Side-chain swaps in a nanobody designed against GFA

The starting design was a 118-residue nanobody (VHH) with no reliably predicted position on its target, the glutathione-dependent formaldehyde-activating protein GFA from Pseudomonadota.

Target sequence: MTQDYTGSCLCGAIAFELTGDIAAFFLCYCSRCRKGTGSAHAANLFAPDALIYWTRGAEHLRQYQHNNSRHCRSFCPTCASPMPQVQPDCIVIPAGCLDQVPEVPISAGICWSDRAKWVDGIAAADKTDGLPQNHSRR

Starting binder sequence: QVQLQESGGGLVQPGGSLRLSCAASGSIFSILQNGWYRQVPGKERELVATIDDRGKTRFADSARGRFTISRGNAKNTVYLQMNNLKPEDTAVYYCWSFVLGGTSPFTWGQGTQVTVSS

All structures and effects on binding were computed predictions, not measurements. Residues are numbered sequentially along each chain, without an antibody numbering scheme. Each variant was made from the best design so far, called the parent sequence.

(1) Binder Arg54→Ser shortened a CDR2 residue with no assignable contacts. The predicted result was a loss of binding, and the swap was dropped. The binder still had no settled position, so no contact explained the loss.

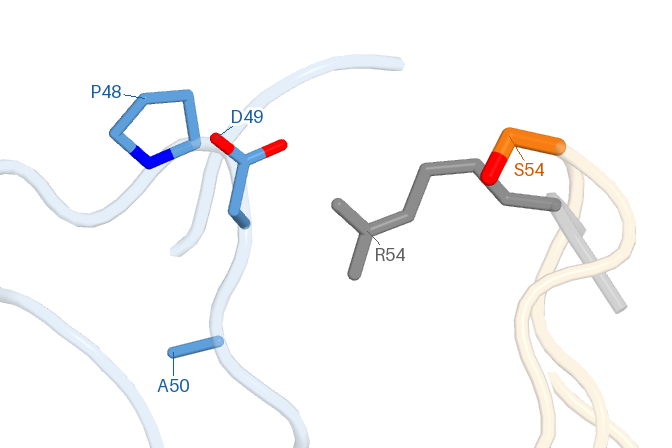
Arg54→Ser near target Pro48, Asp49 and Ala50, with the old side chain gray, the new one orange and target residues blue, as in all close-ups. Here and below, any dashes link polar atoms that lie close in one sampled model; the description keeps to bonds found in a majority of the models.

(2) Binder Ser104→Tyr put an aromatic ring in CDR3, where the serine's partners were unknown. With this swap, the binder was expected to bind worse. Its placement remained uncertain, and serine was kept.

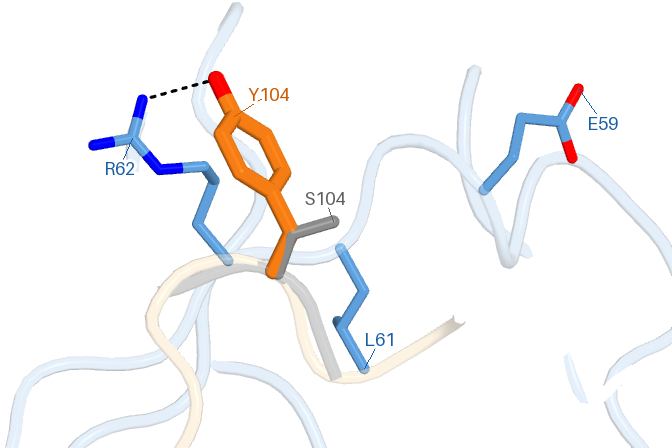
Ser104→Tyr near target Glu59, Leu61 and Arg62.

(3) Binder Leu32→Asn, Lys56→His and Phe98→Leu changed one residue in each CDR, none with defined contacts. Against the target, this variant was predicted to perform worse than the parent sequence and was discarded. No dependable arrangement emerged, and no single swap could be blamed.

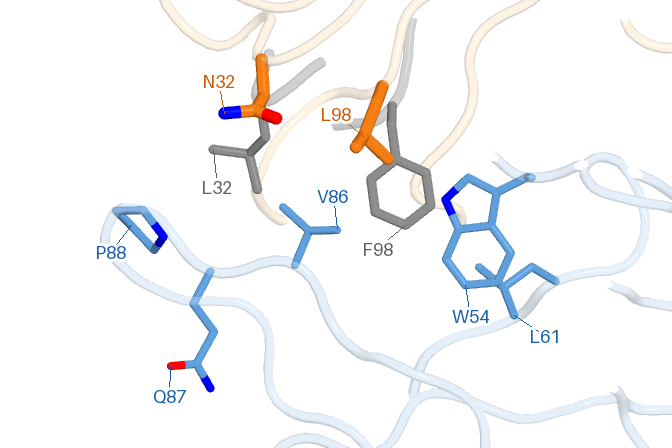
Phe98→Leu and Leu32→Asn near target Trp54, Leu61, Val86, Gln87 and Pro88.

(4) Binder Phe106→Asn exchanged a CDR3 ring, its partners undetermined, for a small amide. Relative to the parent sequence, this made a poorer predicted binder. The complex again could not be placed with confidence, and phenylalanine stayed.

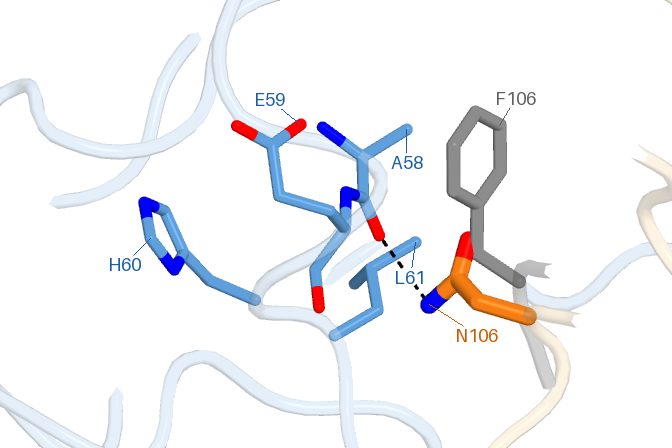
Phe106→Asn near target Ala58, Glu59, His60 and Leu61.

(5) Binder Thr50→Val replaced a hydroxyl with a methyl group in CDR2, where contacts were still undefined. The result was a large improvement in predicted binding, and this variant became the parent sequence. The binder now took a definite position, with Val50 against target Leu51 and Tyr53. Since the two side chains are similar in shape, the gain probably came from presenting a wholly nonpolar surface to this hydrophobic patch of strand.

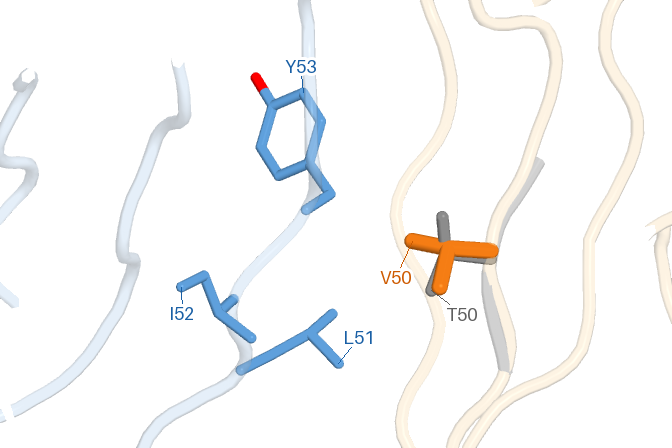
Thr50→Val near target Leu51, Ile52 and Tyr53.

(6) Binder Leu32→Thr altered a CDR1 residue that lay against target Val86, Gln87 and Pro88. With this swap, the binder was expected to bind about equally well, and the parent sequence stood. Thr32 kept those contacts and hydrogen-bonded to the Val86 backbone, while binder Gln33 gained a hydrogen bond to target Trp54. These additions may have only offset the smaller nonpolar surface.

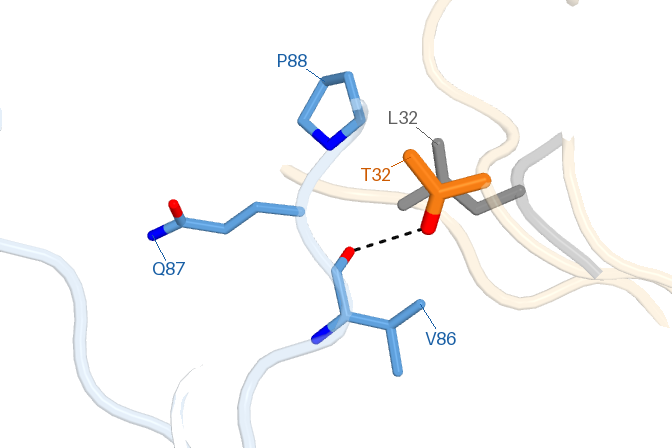
Leu32→Thr near target Val86, Gln87 and Pro88.

(7) Binder Gln33→Asp replaced a CDR1 amide that hydrogen-bonded to the backbone of target Ile52. The variant performed worse than the parent sequence in the prediction and was dropped. Asp33 only grazed target Ile52 and Val86. Aspartate is shorter and, when charged, has no side-chain hydrogen to donate, which probably left it unable to preserve the bond.

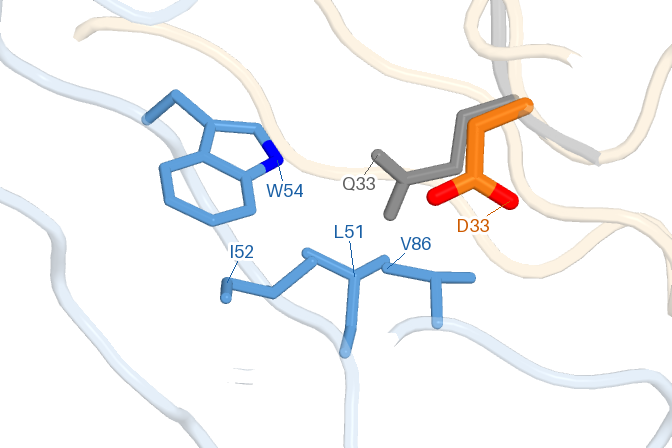
Gln33→Asp near target Leu51, Ile52, Trp54 and Val86.

(8) Binder Leu32→Thr, Gly102→Ser and Thr103→Arg were combined. Leu32 had rested on target Val86, Gln87 and Pro88, and both CDR3 residues had bonded through their backbones to target Gln63. Together the swaps made a better predicted binder, and all were carried forward. Both backbone bonds persisted, Thr32 bonded to the target Val86 backbone, and binder Gln33 bonded to target Trp54. Because Leu32→Thr alone had been neutral, the gain probably required one or both CDR3 swaps, although their own contacts did not show why.

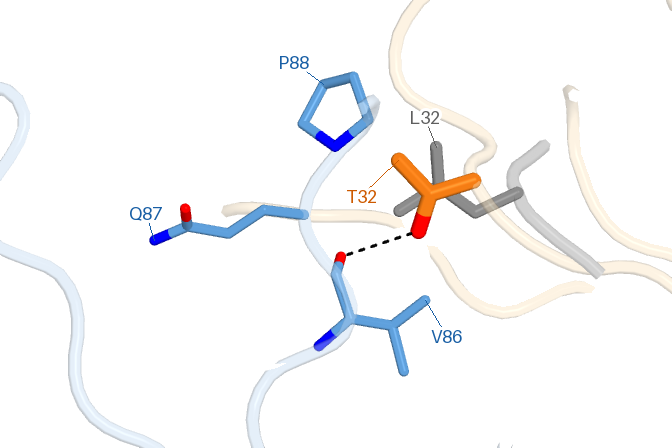
Leu32→Thr near target Val86, Gln87 and Pro88.

(9) Binder Phe106→Tyr added a hydroxyl to a ring nestled against target Trp54, Ala58 and Leu61. The computed result was a large loss of binding, and the swap was rejected. Tyr106 lay against target Ala58 and Glu59, and binder Gln33 lost its bond to Trp54. The hydroxyl may have been hard to bury among nonpolar neighbors, displacing the ring.

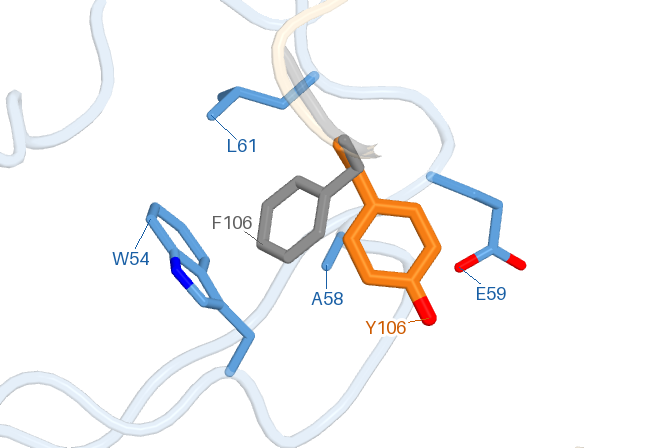
Phe106→Tyr near target Trp54, Ala58, Glu59 and Leu61.

(10) Binder Val99→Thr changed a CDR3 residue whose backbone hydrogen-bonded to target Gln63. With this swap, the binder was predicted to bind about as well as before, and valine was retained. The bond survived, suggesting that a side chain of similar shape mattered little to a main-chain contact.

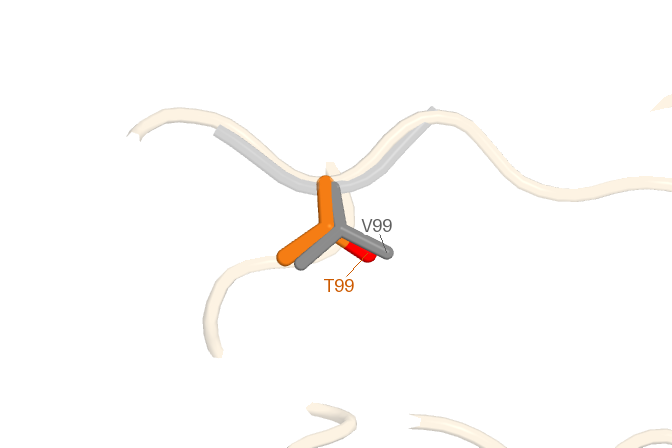
Val99→Thr, with no target residue close enough to be drawn.

(11) Binder Val50→Thr restored the original residue where valine touched target Leu51 and Tyr53. Against the target, the variant was modelled as performing worse than the parent sequence, so valine stayed. Thr50 made only glancing contact with target Leu51, Ile52 and Tyr53, consistent with a hydroxyl suiting this patch less well.

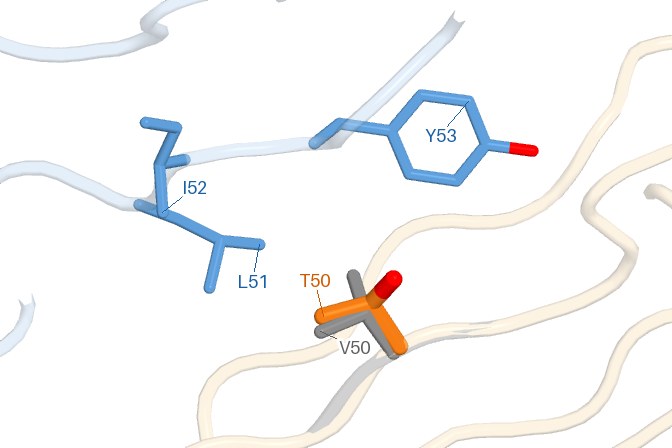
Val50→Thr near target Leu51, Ile52 and Tyr53.

(12) Binder Arg103→Lys altered a residue joined to target Gln63 by a hydrogen bond between backbones. Relative to the parent sequence, it made a roughly equivalent predicted binder and was not adopted. Lysine preserved both the bond and the positive charge, which probably explained the tolerance.

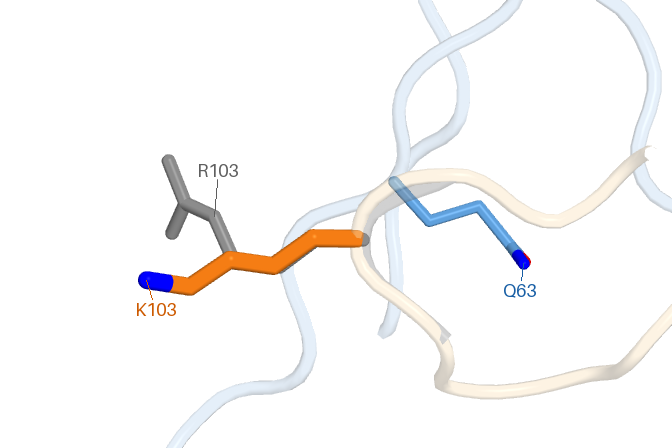
Arg103→Lys near target Gln63.

(13) Binder Phe98→Leu, Gly101→Ser and Phe106→Tyr were made together in CDR3. Phe98 had contacted target Leu61, Gln63 and Val86; Gly101 had brushed target Gln63, Gln65 and Cys72; and Phe106 had met target Trp54, Ala58 and Leu61. The predicted result was a large loss of binding, and none was kept. The binder no longer had a reliable position. Tyr106 was a plausible cause, given variant 9, but the other swaps could have contributed.

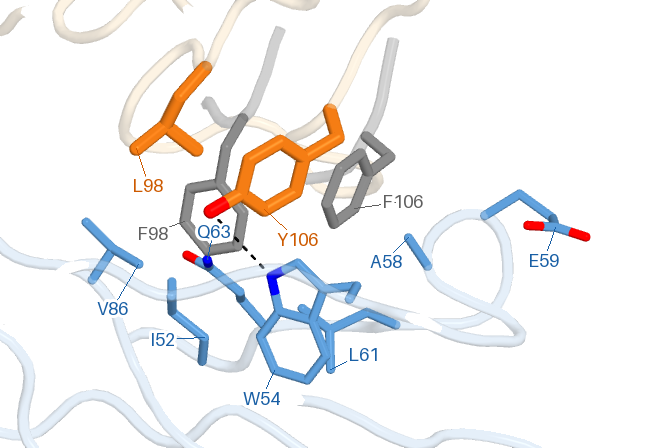
Phe106→Tyr and Phe98→Leu near target Trp54, Ala58, Leu61, Gln63 and Val86.

(14) Binder Phe106→Leu put a smaller hydrophobic side chain where the ring met target Trp54, Ala58 and Leu61. With this swap, the binder was expected to bind worse, and phenylalanine remained. Like tyrosine, leucine contacted target Ala58 and Glu59 and gave up Trp54 and Leu61. The position apparently depended on shape as well as nonpolar character.

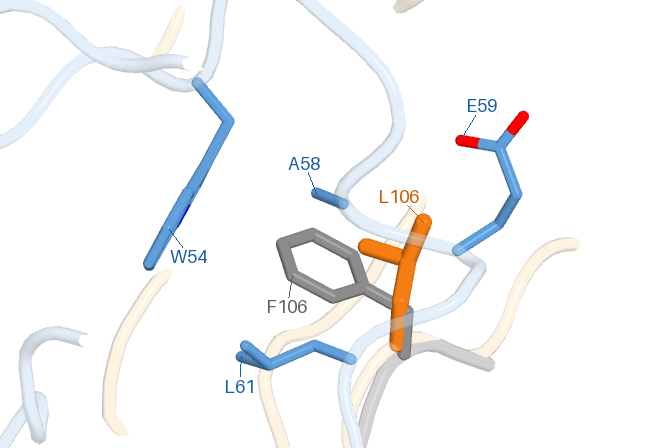
Phe106→Leu near target Trp54, Ala58, Glu59 and Leu61.

(15) Binder Phe98→Leu, now alone, removed the ring lying against target Leu61, Gln63 and Val86. The variant was predicted to perform better than the parent sequence and replaced it. Leu98 settled against target Trp54 and Val86, while binder Phe106 traded its Trp54 contact for target Glu59. The smaller side chain may have fitted more easily beside the tryptophan, a benefit not apparent in the combinations of variants 3 and 13.

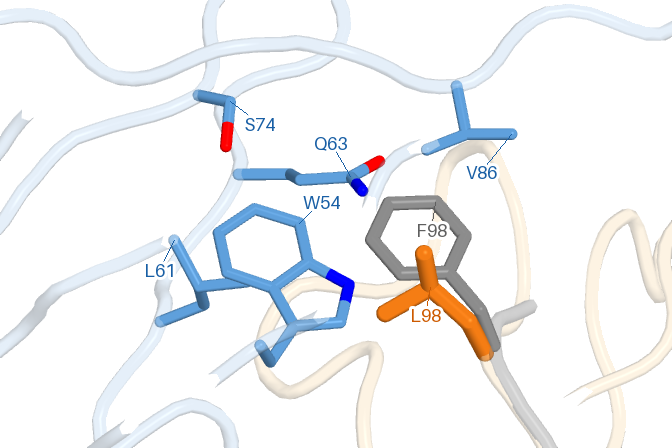
Phe98→Leu near target Trp54, Leu61, Gln63, Ser74 and Val86.

(16) Binder Ile28→Thr, Val50→Thr and Leu100→Phe were combined. Ile28 in CDR1 had no persistent target contact, Val50 touched target Leu51 and Tyr53, and Leu100 in CDR3 touched target Gln85 and Pro88. The swaps made a roughly equivalent predicted binder and were not retained. Thr28 likewise found no lasting partner, Thr50 kept only Tyr53, and Phe100 lay against target Cys72, Gln87 and Pro88. The larger ring might have offset a cost at position 50, but no variant isolated it.

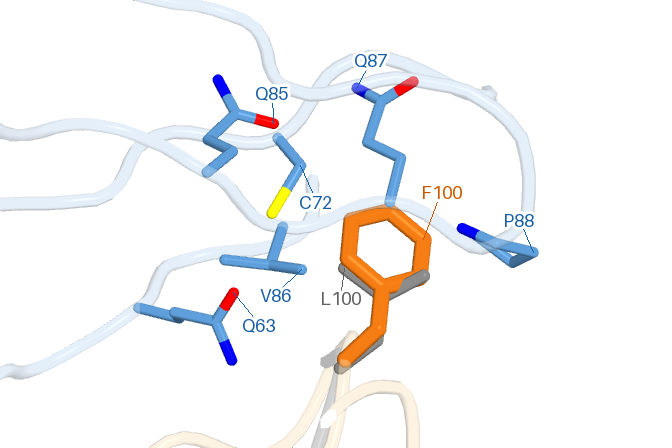
Leu100→Phe near target Cys72, Gln85, Gln87 and Pro88.

(17) Binder Gln33→Asp was tried again, with the glutamine now touching target Val86 and hydrogen-bonding to target Trp54 and the Ile52 backbone. The computed result was a large loss of binding, and glutamine was kept. The binder's placement became uncertain. The penalty may have exceeded that of variant 7 because more of the interface now relied on this side chain.

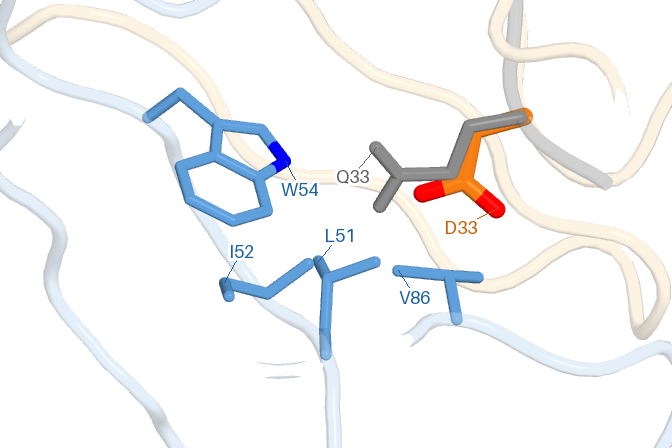
Gln33→Asp near target Leu51, Ile52, Trp54 and Val86.

(18) Binder Ser102→Ala removed the hydroxyl from a residue that by now only skimmed target Gln63. With this swap, the binder was expected to bind about equally well, and serine stayed. Ala102 bonded to Gln63 through its backbone, suggesting that the hydroxyl was dispensable.

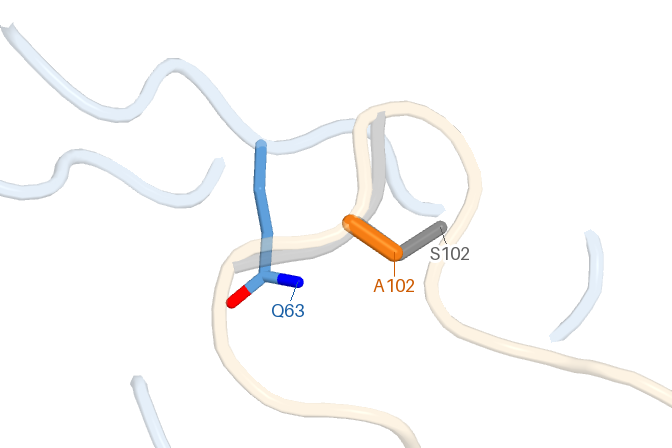
Ser102→Ala near target Gln63.

The best design overall was variant 15, carrying Leu32→Thr, Thr50→Val, Phe98→Leu, Gly102→Ser and Thr103→Arg. It was predicted to bind far better than the starting design, and its interface was modelled with moderate confidence.

Final binder sequence: QVQLQESGGGLVQPGGSLRLSCAASGSIFSITQNGWYRQVPGKERELVAVIDDRGKTRFADSARGRFTISRGNAKNTVYLQMNNLKPEDTAVYYCWSLVLGSRSPFTWGQGTQVTVSS

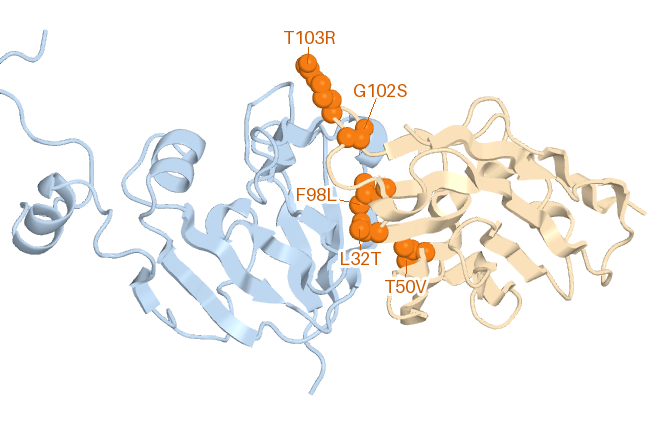
The whole final complex, with the target pale blue, the binder pale orange and side chains that differ from the start as orange spheres.

For this target, the predictions favored nonpolar side chains of fitting size: binder Val50 against target Leu51 and Tyr53, binder Leu98 against target Trp54 and Val86, and binder Phe106 beside target Ala58 and Glu59. They also favored the long neutral amide of binder Gln33, which bonded to target Trp54 and the Ile52 backbone. Binder Leu47 against target Tyr53 and Trp54, and a salt bridge from binder Arg58 to target Glu17, added to the modelled interface but were never varied. CDR3 hydrogen-bonded to target Gln63 through its backbone, and binder positions 99, 102 and 103 tolerated conservative swaps. In the binder, the predictions disfavored aspartate at 33, threonine as a lone swap at 50, and asparagine, leucine or especially tyrosine at 106. Serine at 54 and tyrosine at 104 were also disfavored, though they were tested only before the binder had a defined position.